# Design review: an antibody Fv against 2-iminobutanoate/2-iminopropanoate deaminase

Target, a deaminase from the Terrabacteria group: MKKLLKSSKAPKAIGPYSPAIEVEGFKKIIFLSGQIPLDPETGEMVGVDIKEQAKRVLLNIQALLEEINLSLENVVKNTVFLTNLQDFSDFNEVYKEFFKEIYPARTTIEVKGLPRGSLIEIESIAVEF

Starting Fv: VH: QVQLQESGPGLVAPSQSLSITCTVSGFELILYLINWVRQPPGKGLEWLGMIFGLGKTNYNSALKSRLSISKDNSKSQVFLKMNSLHTDDTARYYCARRLDEGRDYWGQGTTLTVSS VL: DIVLTQSPASLSASVGETVTITCRASGNLNNFVAWYQQKQGKSPQLLVYYTSRLVDGVPSRFSGSGSGTQYSLKINSLQPDDFGSYYCQHYDNQLYTFGGGTKLEIK

The two are predicted to dock like this:
């Protein structure tokens, strides 16, 4: 079972993330490769802006998890790479459609560039209980 | 507000097939897992199968050979089909969103009677 | 497949009594157990999930407990509205399984 971990001696969350996630009593841990917004049939980049690209990336993550009877509810950690932190608010808007409380732990950073010129890449860790 | 509503034929003859539609609103169907459950008159609940957001299905092994679950995410609809109906298939049929952290949503159910 | 054996199948009790319904599994459920109440002609209503977590709005006289292969629902100080059918359920990523049910009737 995943559990929100927080402390009065550490900052509260200020967005759609958990300060920490504790995992106990699990069968498998799944490490997903970073996903960029490629169309699964054509292999081409999808989306002209951060919202379209984020949606495609999150659907790709969801597809991999459903292959083994899991869902985005099983994600415990996301590492988000953006090429422009000015996109952060628009990214968060899409992210909240796909994730709900208890949110995964999350890191978001700006990078100089991503594969295929993508605006976003997300690396996820999931757990089967 | 999250809602699920089942609609089906009501009465079907033996050996024919059943088709029930679950129409959902208040949530994005592509993001949620939907279960089908039935309840024969005076009896308990029986899980039939589930469909994941992107279309993968799992079925009750005892009924798998006769069941097909599909969906159209753009229409917010999930479909249950069962072939080779028998009178024992008489039941109330429910669709329900998967239980998640105390969030639980069921349709009101639709009754199927299998009789000549 | 996991089999859930629920007992008793029926139970007669008076308002104000305390009752316990049990659910025994053929394999470890890892605490993924829910309890439903069903009134005649209505859809099942979730009371408890993950063994002991009470759904918001459910009276605290309901409580769930257990681990491994044995789980129970306890109802303290029965009220008239508590009579009906109760089902235990195991839920996991691949399938659901329901117990056979317990009919709780007024004595």
């Amino acid at each position: 079972m995943k559990k929100l971990l927080k402390s009065s001696k550490a900052p509260k969350a200020i967005g759609p993330y958990s300060p920490a996630i504790e995992v106990e009593g699990f069968k498998k841990i799944i490490f997903l490769s970073g996903q960029i917004p490629l169309d699964p049939e054509t292999g081409e980049m999808v989306g002209v802006d951060i919202k379209e690209q984020a949606k495609r990336v999150l659907l790709n993550i969801q597809a991999l998890l459903e292959e083994i009877n899991l869902s985005l509810e099983n994600v415990v950690k996301n590492t988000v790479f953006l090429t422009n932190l000015q996109d952060f608010s628009d990214f968060n808007e899409v992210y909240k459609e796909f994730f709900k409380e208890i949110y995964p732990a999350r890191t978001t950073i700006e990078v100089k560039g991503l594969p295929r010129g993508s605006l976003i890449e997300i690396e996820s860790i999931a757990v089967e209980f | 507000q999250v809602q699920l509503q089942e609609s089906g034929p009501g009465l079907v003859a033996p050996s024919q097939s059943l088709s029930i539609t679950c129409t959902v609103s208040g949530f994005e169907l592509i993001l949620y897992l939907i279960n089908w459950v039935r309840q024969p008159p005076g009896k308990g609940l029986e899980w039939l199968g589930m469909i994941f957001g992107l279309g993968k299905t799992n079925y009750n092994s005892a009924l798998k050979s006769r069941l097909s679950i599909s969906k159209d995410n753009s229409k917010s609809q999930v479909f249950l089909k069962m072939n080779s109906l028998h009178t024992d298939d008489t039941a109330r049929y429910y669709c329900a969103r998967r239980l998640d952290e105390g969030r639980d949503y069921w349709g009101q159910g639709t009754t199927l009677t299998v009789s000549s | 497949d996991i089999v859930l054996t629920q007992s008793p199948a029926s139970l007669s009790a008076s308002v104000g009594e305390t009752v316990t319904i049990t659910c025994r599994a053929s394999g470890n459920l890892n605490n993924f157990v829910a309890w439903y109440q069903q009134k005649q002609g209505k859809s099942p209503q979730l009371l408890v999930y993950y063994t002991s977590r009470l759904v918001d709005g459910v009276p605290s006289r309901f409580s769930g407990s257990g681990s491994g292969t044995q789980y129970s629902l306890k109802i303290n100080s029965l009220q008239p509205d508590d009579f009906g059918s109760y089902y235990c359920q195991h839920y996991d990523n691949q399938l659901y399984t329901f117990g056979g049910g317990t009919k709780l009737e007024i004595k």

The site includes a helical stretch of the target from Lys55 to Glu67, the residues that follow it through Glu73, a patch from Phe98 to Ile102, and both chain ends. Binder residues carry H: for heavy or L: for light, and target residues have no prefix. Numbering runs sequentially along each chain and follows no antibody scheme. Nothing here is measured: all structures and outcomes are computed.

Initially, CDR-H2 lies against Glu66 and Asn69, CDR-H1 meets Gln62 and Phe98, and CDR-H3 reaches Glu73 and Glu101. The light chain touches Met1, Asn69, Leu70 and Phe129. Each step edits the parent sequence, the best design so far, and is compared with it.

Step 1. For the binder carrying H: isoleucine 30 to tyrosine, H: leucine 33 to arginine and H: asparagine 58 to histidine, predicted association is favored over the parent sequence. In CDR-H1, H:Tyr30 keeps the backbone hydrogen bond to Gln62 and lays its ring against the hydrophobic Leu59 and Phe98. H:Leu33 has no lasting contact, whereas H:Arg33 hydrogen-bonds to Ser71 and forms a salt bridge with Glu73. H:His58 preserves the bond to Asn69. Added burial and charge pairing could both help, but no edit is isolated. All three carry forward.

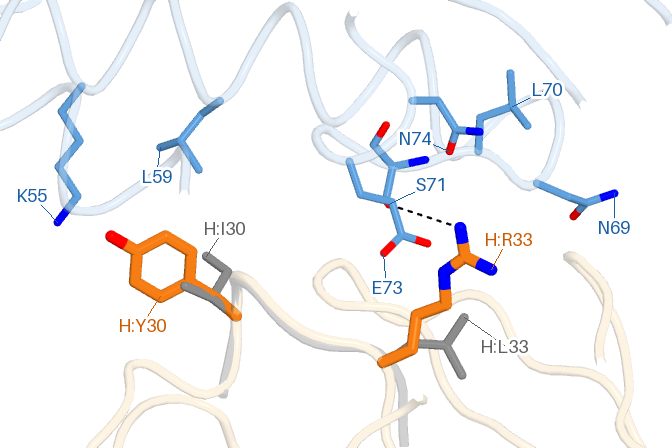
H: isoleucine 30 to tyrosine and H: leucine 33 to arginine near Leu59, Ser71 and Glu73, with old side chains gray, new ones orange and target residues blue. These views use one predicted model apiece and draw its polar contacts as dashes; the text counts only contacts that most of the models share.

Step 2. The complex bearing H: glycine 53 to proline, H: leucine 54 to serine and H: aspartate 100 to leucine is predicted to be looser than with the parent sequence. H:Pro53 touches Gln62 and Glu66 but, lacking an amide hydrogen, loses glycine's backbone bond to Glu66. H:Ser54 adds a hydrogen bond to Glu66 while giving up leucine's packing against the helix. H:Leu100 removes a negative charge beside Glu73 and gains a backbone bond to it. Elsewhere, the H:Arg98 salt bridge to Glu73 and the H:Arg103 bond to Glu101 disappear. The CDR-H2 losses may outweigh the gains, and the set is dropped.

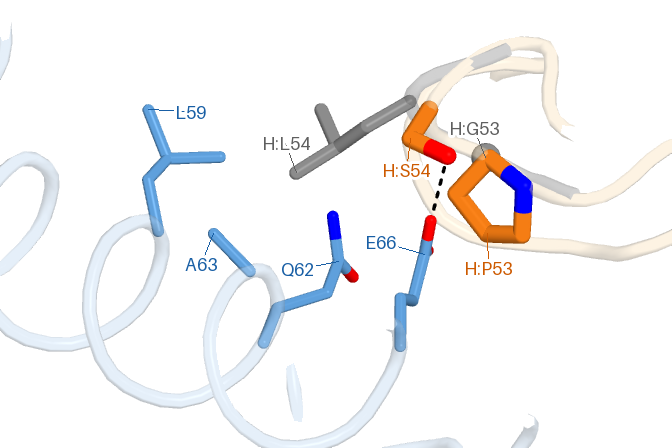
H: leucine 54 to serine and H: glycine 53 to proline beside Gln62, Ala63 and Glu66.

Step 3. When H: tyrosine 30 to valine, H: glycine 53 to aspartate and H: lysine 56 to phenylalanine are introduced, predicted binding is greatly weakened. No reliable complex emerges, so explanations rest on the parent's contacts. Valine has less reach toward Leu59 and Phe98, aspartate brings negative charge toward Glu66, and phenylalanine cannot reproduce lysine's hydrogen bonds to Asn69 and the backbone of Glu66 and Glu67. None is kept.

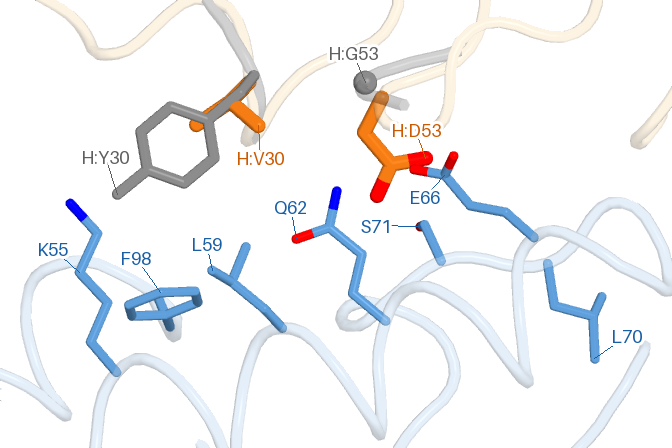
H: tyrosine 30 to valine and H: glycine 53 to aspartate, laid onto the parent's pose near Leu59, Glu66 and Phe98.

Step 4. This step looks at H: leucine 99 to aspartate, and the predicted call is enhanced binding. The leucine, in CDR-H3, makes no stable contact. The aspartate sits near the like-charged Glu73, and H:Arg98 loses its salt bridge there, so local chemistry does not explain the gain. A shift of the loop might: H:Asp100 gains a backbone bond to Glu73, H:Glu101 meets Ile102, and L:Phe32 reaches Met1. The edit carries forward.

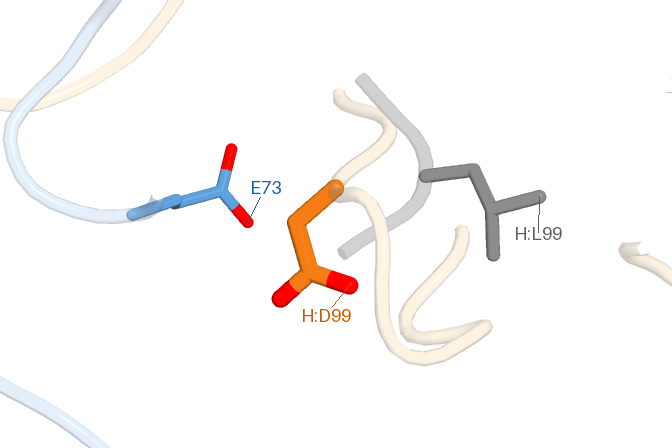
H: leucine 99 to aspartate beside Glu73.

Step 5. With L: asparagine 30 to aspartate, predicted affinity is about the same as the parent's. Neither residue at this CDR-L1 position holds a persistent contact, which probably leaves the new charge little to act on. The parent sequence stands.

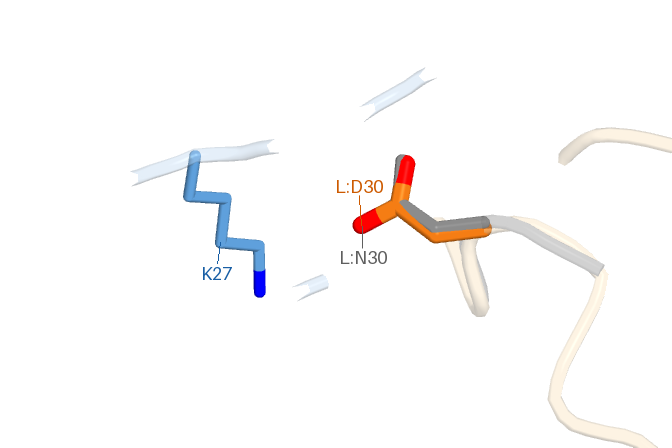
L: asparagine 30 to aspartate with Lys27.

Step 6. With H: aspartate 100 to leucine and H: glutamate 101 to tyrosine in place, the binder is predicted to outbind the parent sequence. H:Leu100 keeps the packing and backbone bond at Glu73, removes a like charge and reaches Phe129. Where glutamate meets only Ile102, H:Tyr101 also covers Met1 and Lys2 and hydrogen-bonds to the Lys2 backbone. L:Gln94 gains a bond to Asn69, while H:Arg33 loses its salt bridge. Larger, uncharged side chains seem to suit this partly hydrophobic patch. The same leucine appears in step 2 with different partners, so its own share is unknown. Both edits carry forward.

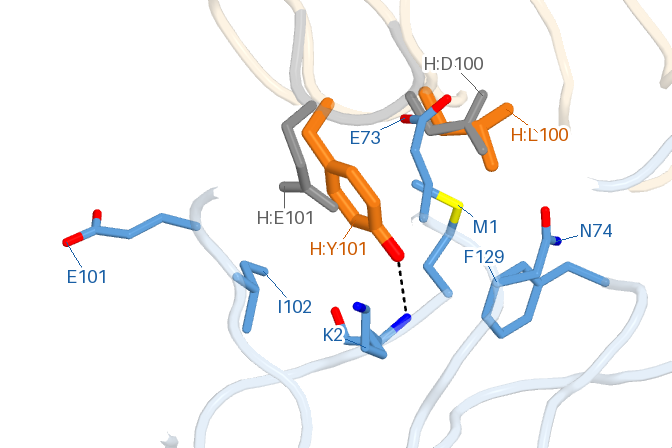
H: glutamate 101 to tyrosine and H: aspartate 100 to leucine among Met1, Lys2, Glu73, Ile102 and Phe129.

Step 7. For the binder carrying H: glycine 55 to serine, predicted association is strongly disfavored, and the modelled binder finds no dependable placement. The glycine only grazes Glu66, so its contacts do not explain the loss. Glycine allows backbone angles that other residues resist, and the CDR-H2 turn may need them. The glycine stays.

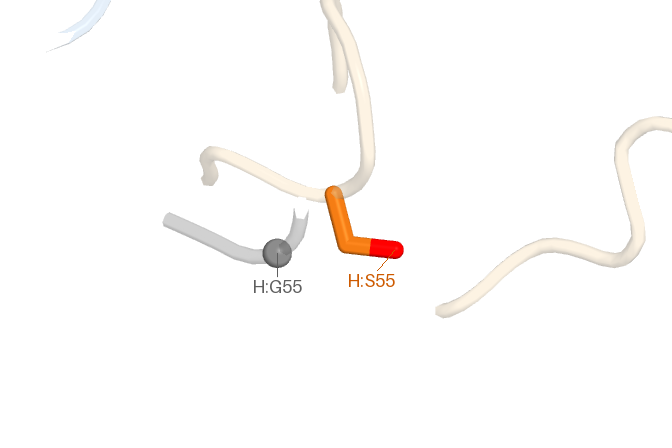
H: glycine 55 to serine, with no target residue close enough to be drawn.

Step 8. The complex bearing H: tyrosine 30 to phenylalanine and H: arginine 103 to phenylalanine is predicted to be far looser. H:Phe30 retains Gln62 and Phe98 but loses tyrosine's contacts with Lys55 and Leu59. H:Phe103 cannot replace arginine's bond to the Glu101 backbone and leaves the interface. H:Leu100 also loses its bond to Glu73, and H:Tyr101 its packing against Lys2. New contacts from neighboring CDR-H1 residues apparently fail to compensate. Either edit could be responsible, and both are dropped.

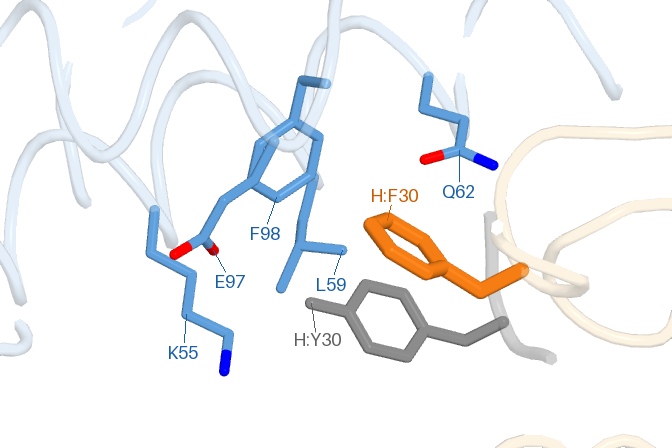
H: tyrosine 30 to phenylalanine near Lys55, Leu59, Gln62 and Phe98.

Step 9. When H: tyrosine 32 to threonine, H: phenylalanine 52 to glutamine and H: tyrosine 101 to tryptophan are introduced, predicted binding is sharply weakened, with no trustworthy pose to inspect. In the parent, H:Tyr32 only brushes Lys100, but H:Phe52 rests against Glu66 and Asn69, and H:Tyr101 fits against the N-terminus. Losing a ring at H:52 or enlarging one at H:101 could spoil the fit. The parent sequence is retained.

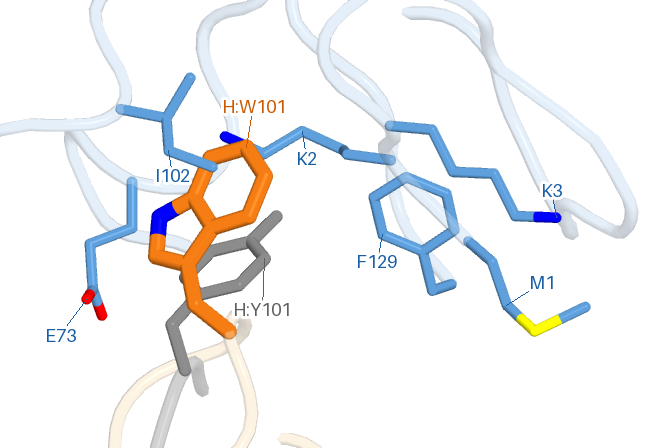
H: tyrosine 101 to tryptophan near Met1, Lys2, Ile102 and Phe129.

Step 10. This step looks at H: glycine 53 to alanine with H: aspartate 99 to asparagine, and the predicted call is much reduced binding. H:Ala53 keeps the backbone bond to Glu66, and H:Asn99 removes the like charge near Glu73, so both look harmless locally. Yet H:Leu100 leaves Phe129, and H:Tyr101 and H:Arg103 lose their bonds to the target backbone. This would fit a role for H:Asp99 in positioning CDR-H3, though the alanine may also contribute. Neither is kept.

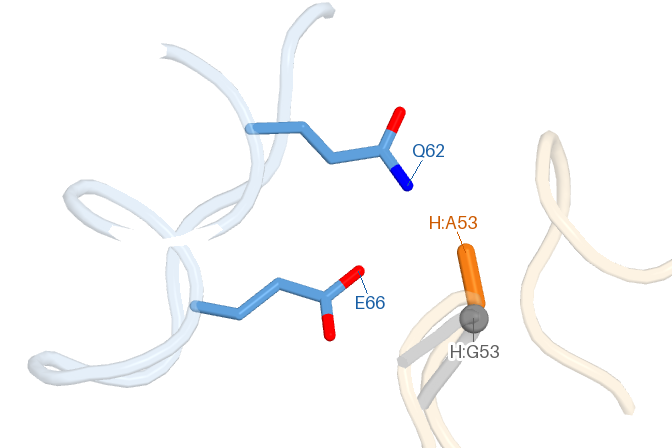
H: glycine 53 to alanine beside Gln62 and Glu66.

Step 11. With H: leucine 54 to isoleucine, predicted affinity is lower than the parent's. Isoleucine still meets Ala63 and Glu66 and keeps the backbone bond, but no longer touches Gln62. Since the two residues are equal in size and similarly hydrophobic, shape probably matters against this helix. The leucine stays.

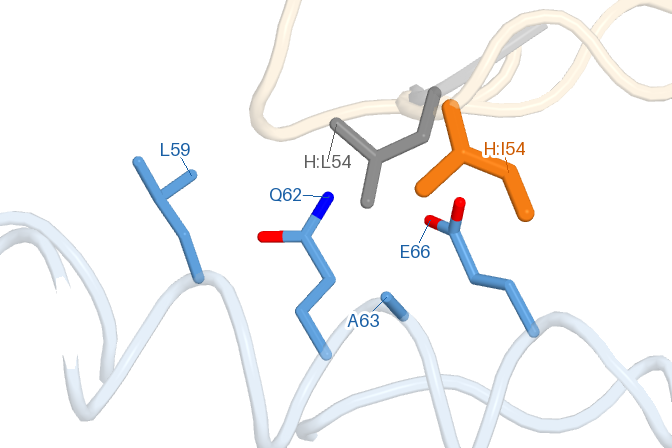
H: leucine 54 to isoleucine against Gln62, Ala63 and Glu66.

Step 12. With L: arginine 53 to histidine in place, the binder is predicted to roughly match the parent sequence. The arginine, in CDR-L2, only skims Met1, Lys2 and Glu24, and histidine makes no lasting contact. Those glancing contacts seem to be worth little. The edit is not adopted.

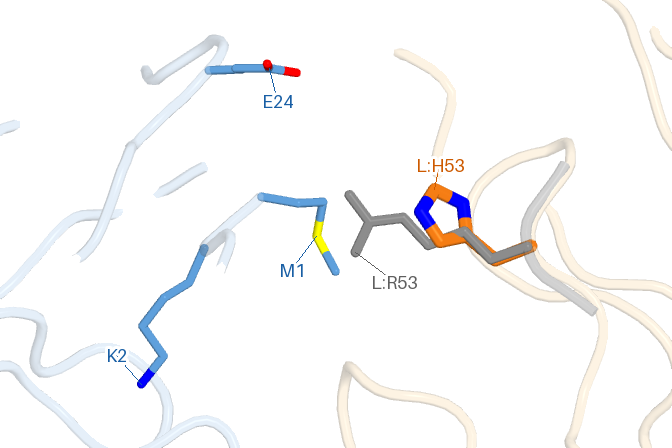
L: arginine 53 to histidine near Met1, Lys2 and Glu24.

Step 13. For the binder carrying H: glycine 53 to arginine, H: aspartate 99 to serine and H: tyrosine 101 to phenylalanine, predicted association is heavily disfavored, and no credible binding mode is found. Arginine could complement Glu66 in charge but may be too bulky where glycine's backbone bonds to it. Serine removes the aspartate gained in step 4, and phenylalanine lacks the hydroxyl that likely bonds to Lys2. The causes cannot be separated, and all three edits are dropped.

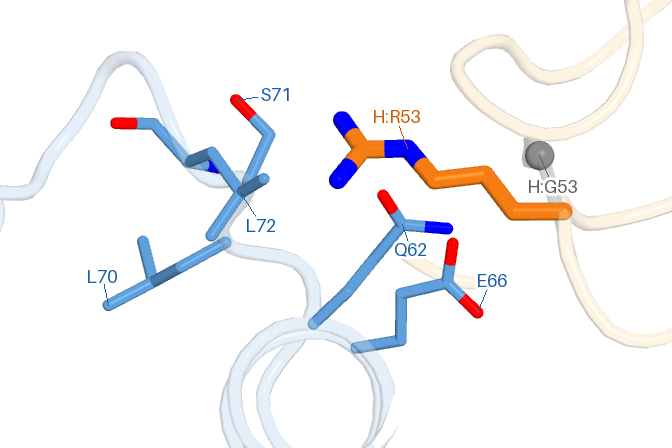
H: glycine 53 to arginine near Gln62, Glu66 and Leu70.

Step 14. The complex bearing L: phenylalanine 32 to leucine and L: glutamine 94 to asparagine is predicted to be about as tight as the parent's. L:Leu32 still meets Phe129, suggesting that an aliphatic side chain can serve there. The shorter L:Asn94 touches Asn69 without glutamine's hydrogen bond. H:Tyr101 also loses its bond to Lys2, so neither bond appears essential. The parent sequence stands.

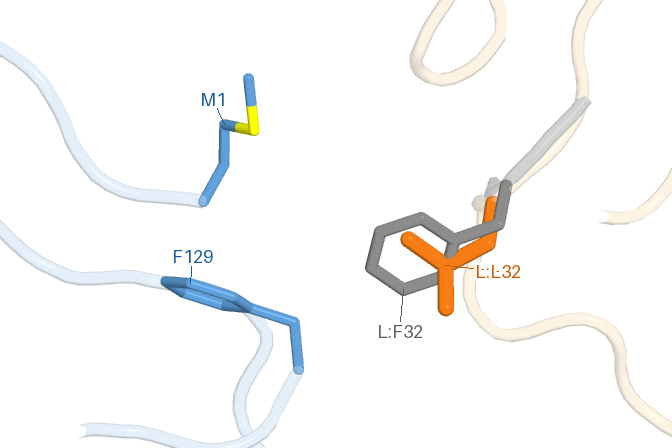
L: phenylalanine 32 to leucine near Met1 and Phe129.

Step 15. When H: tyrosine 101 to threonine and H: arginine 103 to lysine are introduced, predicted binding is greatly weakened. Threonine keeps Ile102 but loses Met1 and Lys2. Lysine preserves the positive charge without the bond to the Glu101 backbone, which may need arginine's longer reach. H:Leu100 also leaves Phe129. Much of the CDR-H3 contact surface is thus lost, a likely cause. Both edits are dropped.

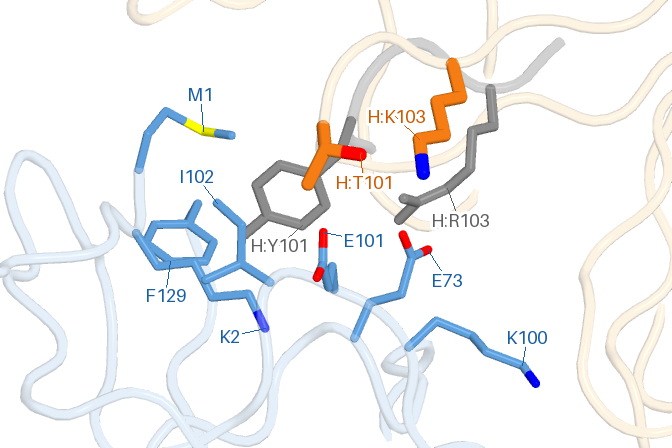
H: tyrosine 101 to threonine and H: arginine 103 to lysine near Met1, Lys2, Glu101 and Ile102.

Step 16. This step looks at H: leucine 31 to valine with H: leucine 54 to asparagine, and the predicted call is much reduced binding. H:Val31 still touches Phe98. H:Asn54 adds a hydrogen bond to Glu66 but abandons Gln62 and Ala63, and H:Leu100 loses Phe129. As in step 2, a polar bond seems a poor exchange for leucine's packing, though the valine may share the cost. Neither carries forward.

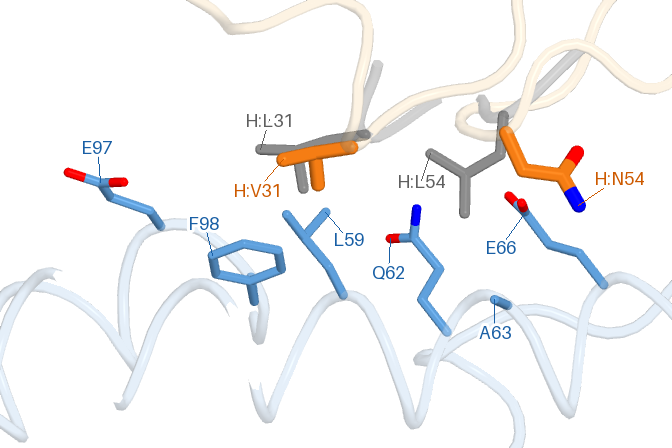
H: leucine 54 to asparagine and H: leucine 31 to valine near Gln62, Ala63, Glu66 and Phe98.

Step 17. With H: leucine 31 to phenylalanine and L: asparagine 30 to phenylalanine, predicted affinity is far lower than the parent's. H:Phe31 keeps Phe98 and adds Glu97, while L:Phe30, like the asparagine, only grazes Lys27. H:Leu100 again loses Phe129. The extra bulk may shift the binder, but the contacts do not clearly explain so large a loss. Both edits are dropped.

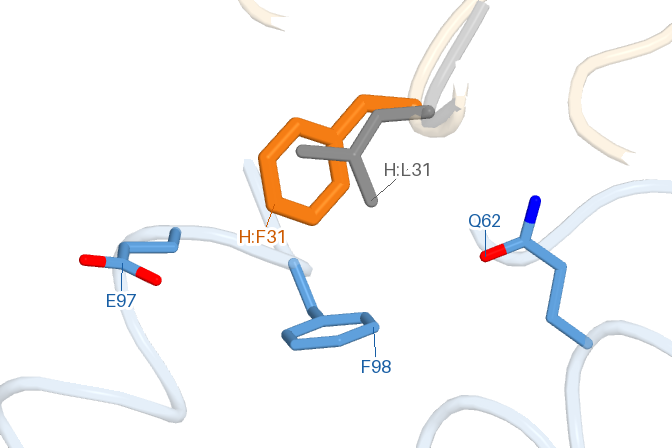
H: leucine 31 to phenylalanine near Gln62, Glu97 and Phe98.

The best design is the one from step 6, predicted to bind far better than the starting Fv and modelled with a confident interface. It carries H:Tyr30, H:Arg33, H:His58, H:Asp99, H:Leu100 and H:Tyr101, with the light chain unchanged.

Final sequence: VH: QVQLQESGPGLVAPSQSLSITCTVSGFELYLYRINWVRQPPGKGLEWLGMIFGLGKTHYNSALKSRLSISKDNSKSQVFLKMNSLHTDDTARYYCARRDLYGRDYWGQGTTLTVSS VL: DIVLTQSPASLSASVGETVTITCRASGNLNNFVAWYQQKQGKSPQLLVYYTSRLVDGVPSRFSGSGSGTQYSLKINSLQPDDFGSYYCQHYDNQLYTFGGGTKLEIK

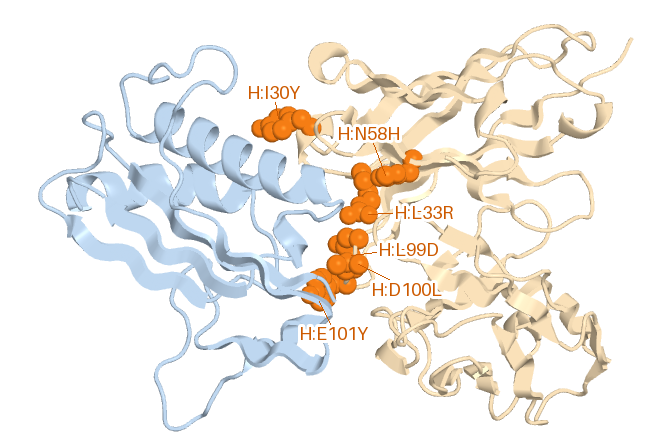
The whole final complex, with the target pale blue, the binder pale orange and side chains that differ from the start as orange spheres.

The predictions favor a binder whose heavy chain carries most of the interface. Against the helix, they favor H:Leu54 over Gln62, Ala63 and Glu66, flanked by H:Gly53 and H:Gly55. H:Phe52 provides packing, and H:Lys56 and H:His58 provide hydrogen bonds around Asn69. The hydrophobic Leu59 and Phe98 patch suits H:Tyr30, with a mid-sized leucine at H:31. In CDR-H3, the favored combination is H:Asp99 despite nearby Glu73, hydrophobic H:Leu100 toward Phe129, H:Tyr101 across Met1, Lys2 and Ile102, and H:Arg103 reaching the Glu101 backbone.

The clearest things to avoid, each tested alone, are serine at H:55 and isoleucine at H:54. Polar residues at H:54, any side chain at H:53, and replacements for H:Tyr30, H:Leu31, H:Asp99, H:Tyr101 or H:Arg103 are also disfavored, though only in combination with other edits. The light chain tolerates modest substitutions at L:30, L:32, L:53 and L:94, with no predicted gain.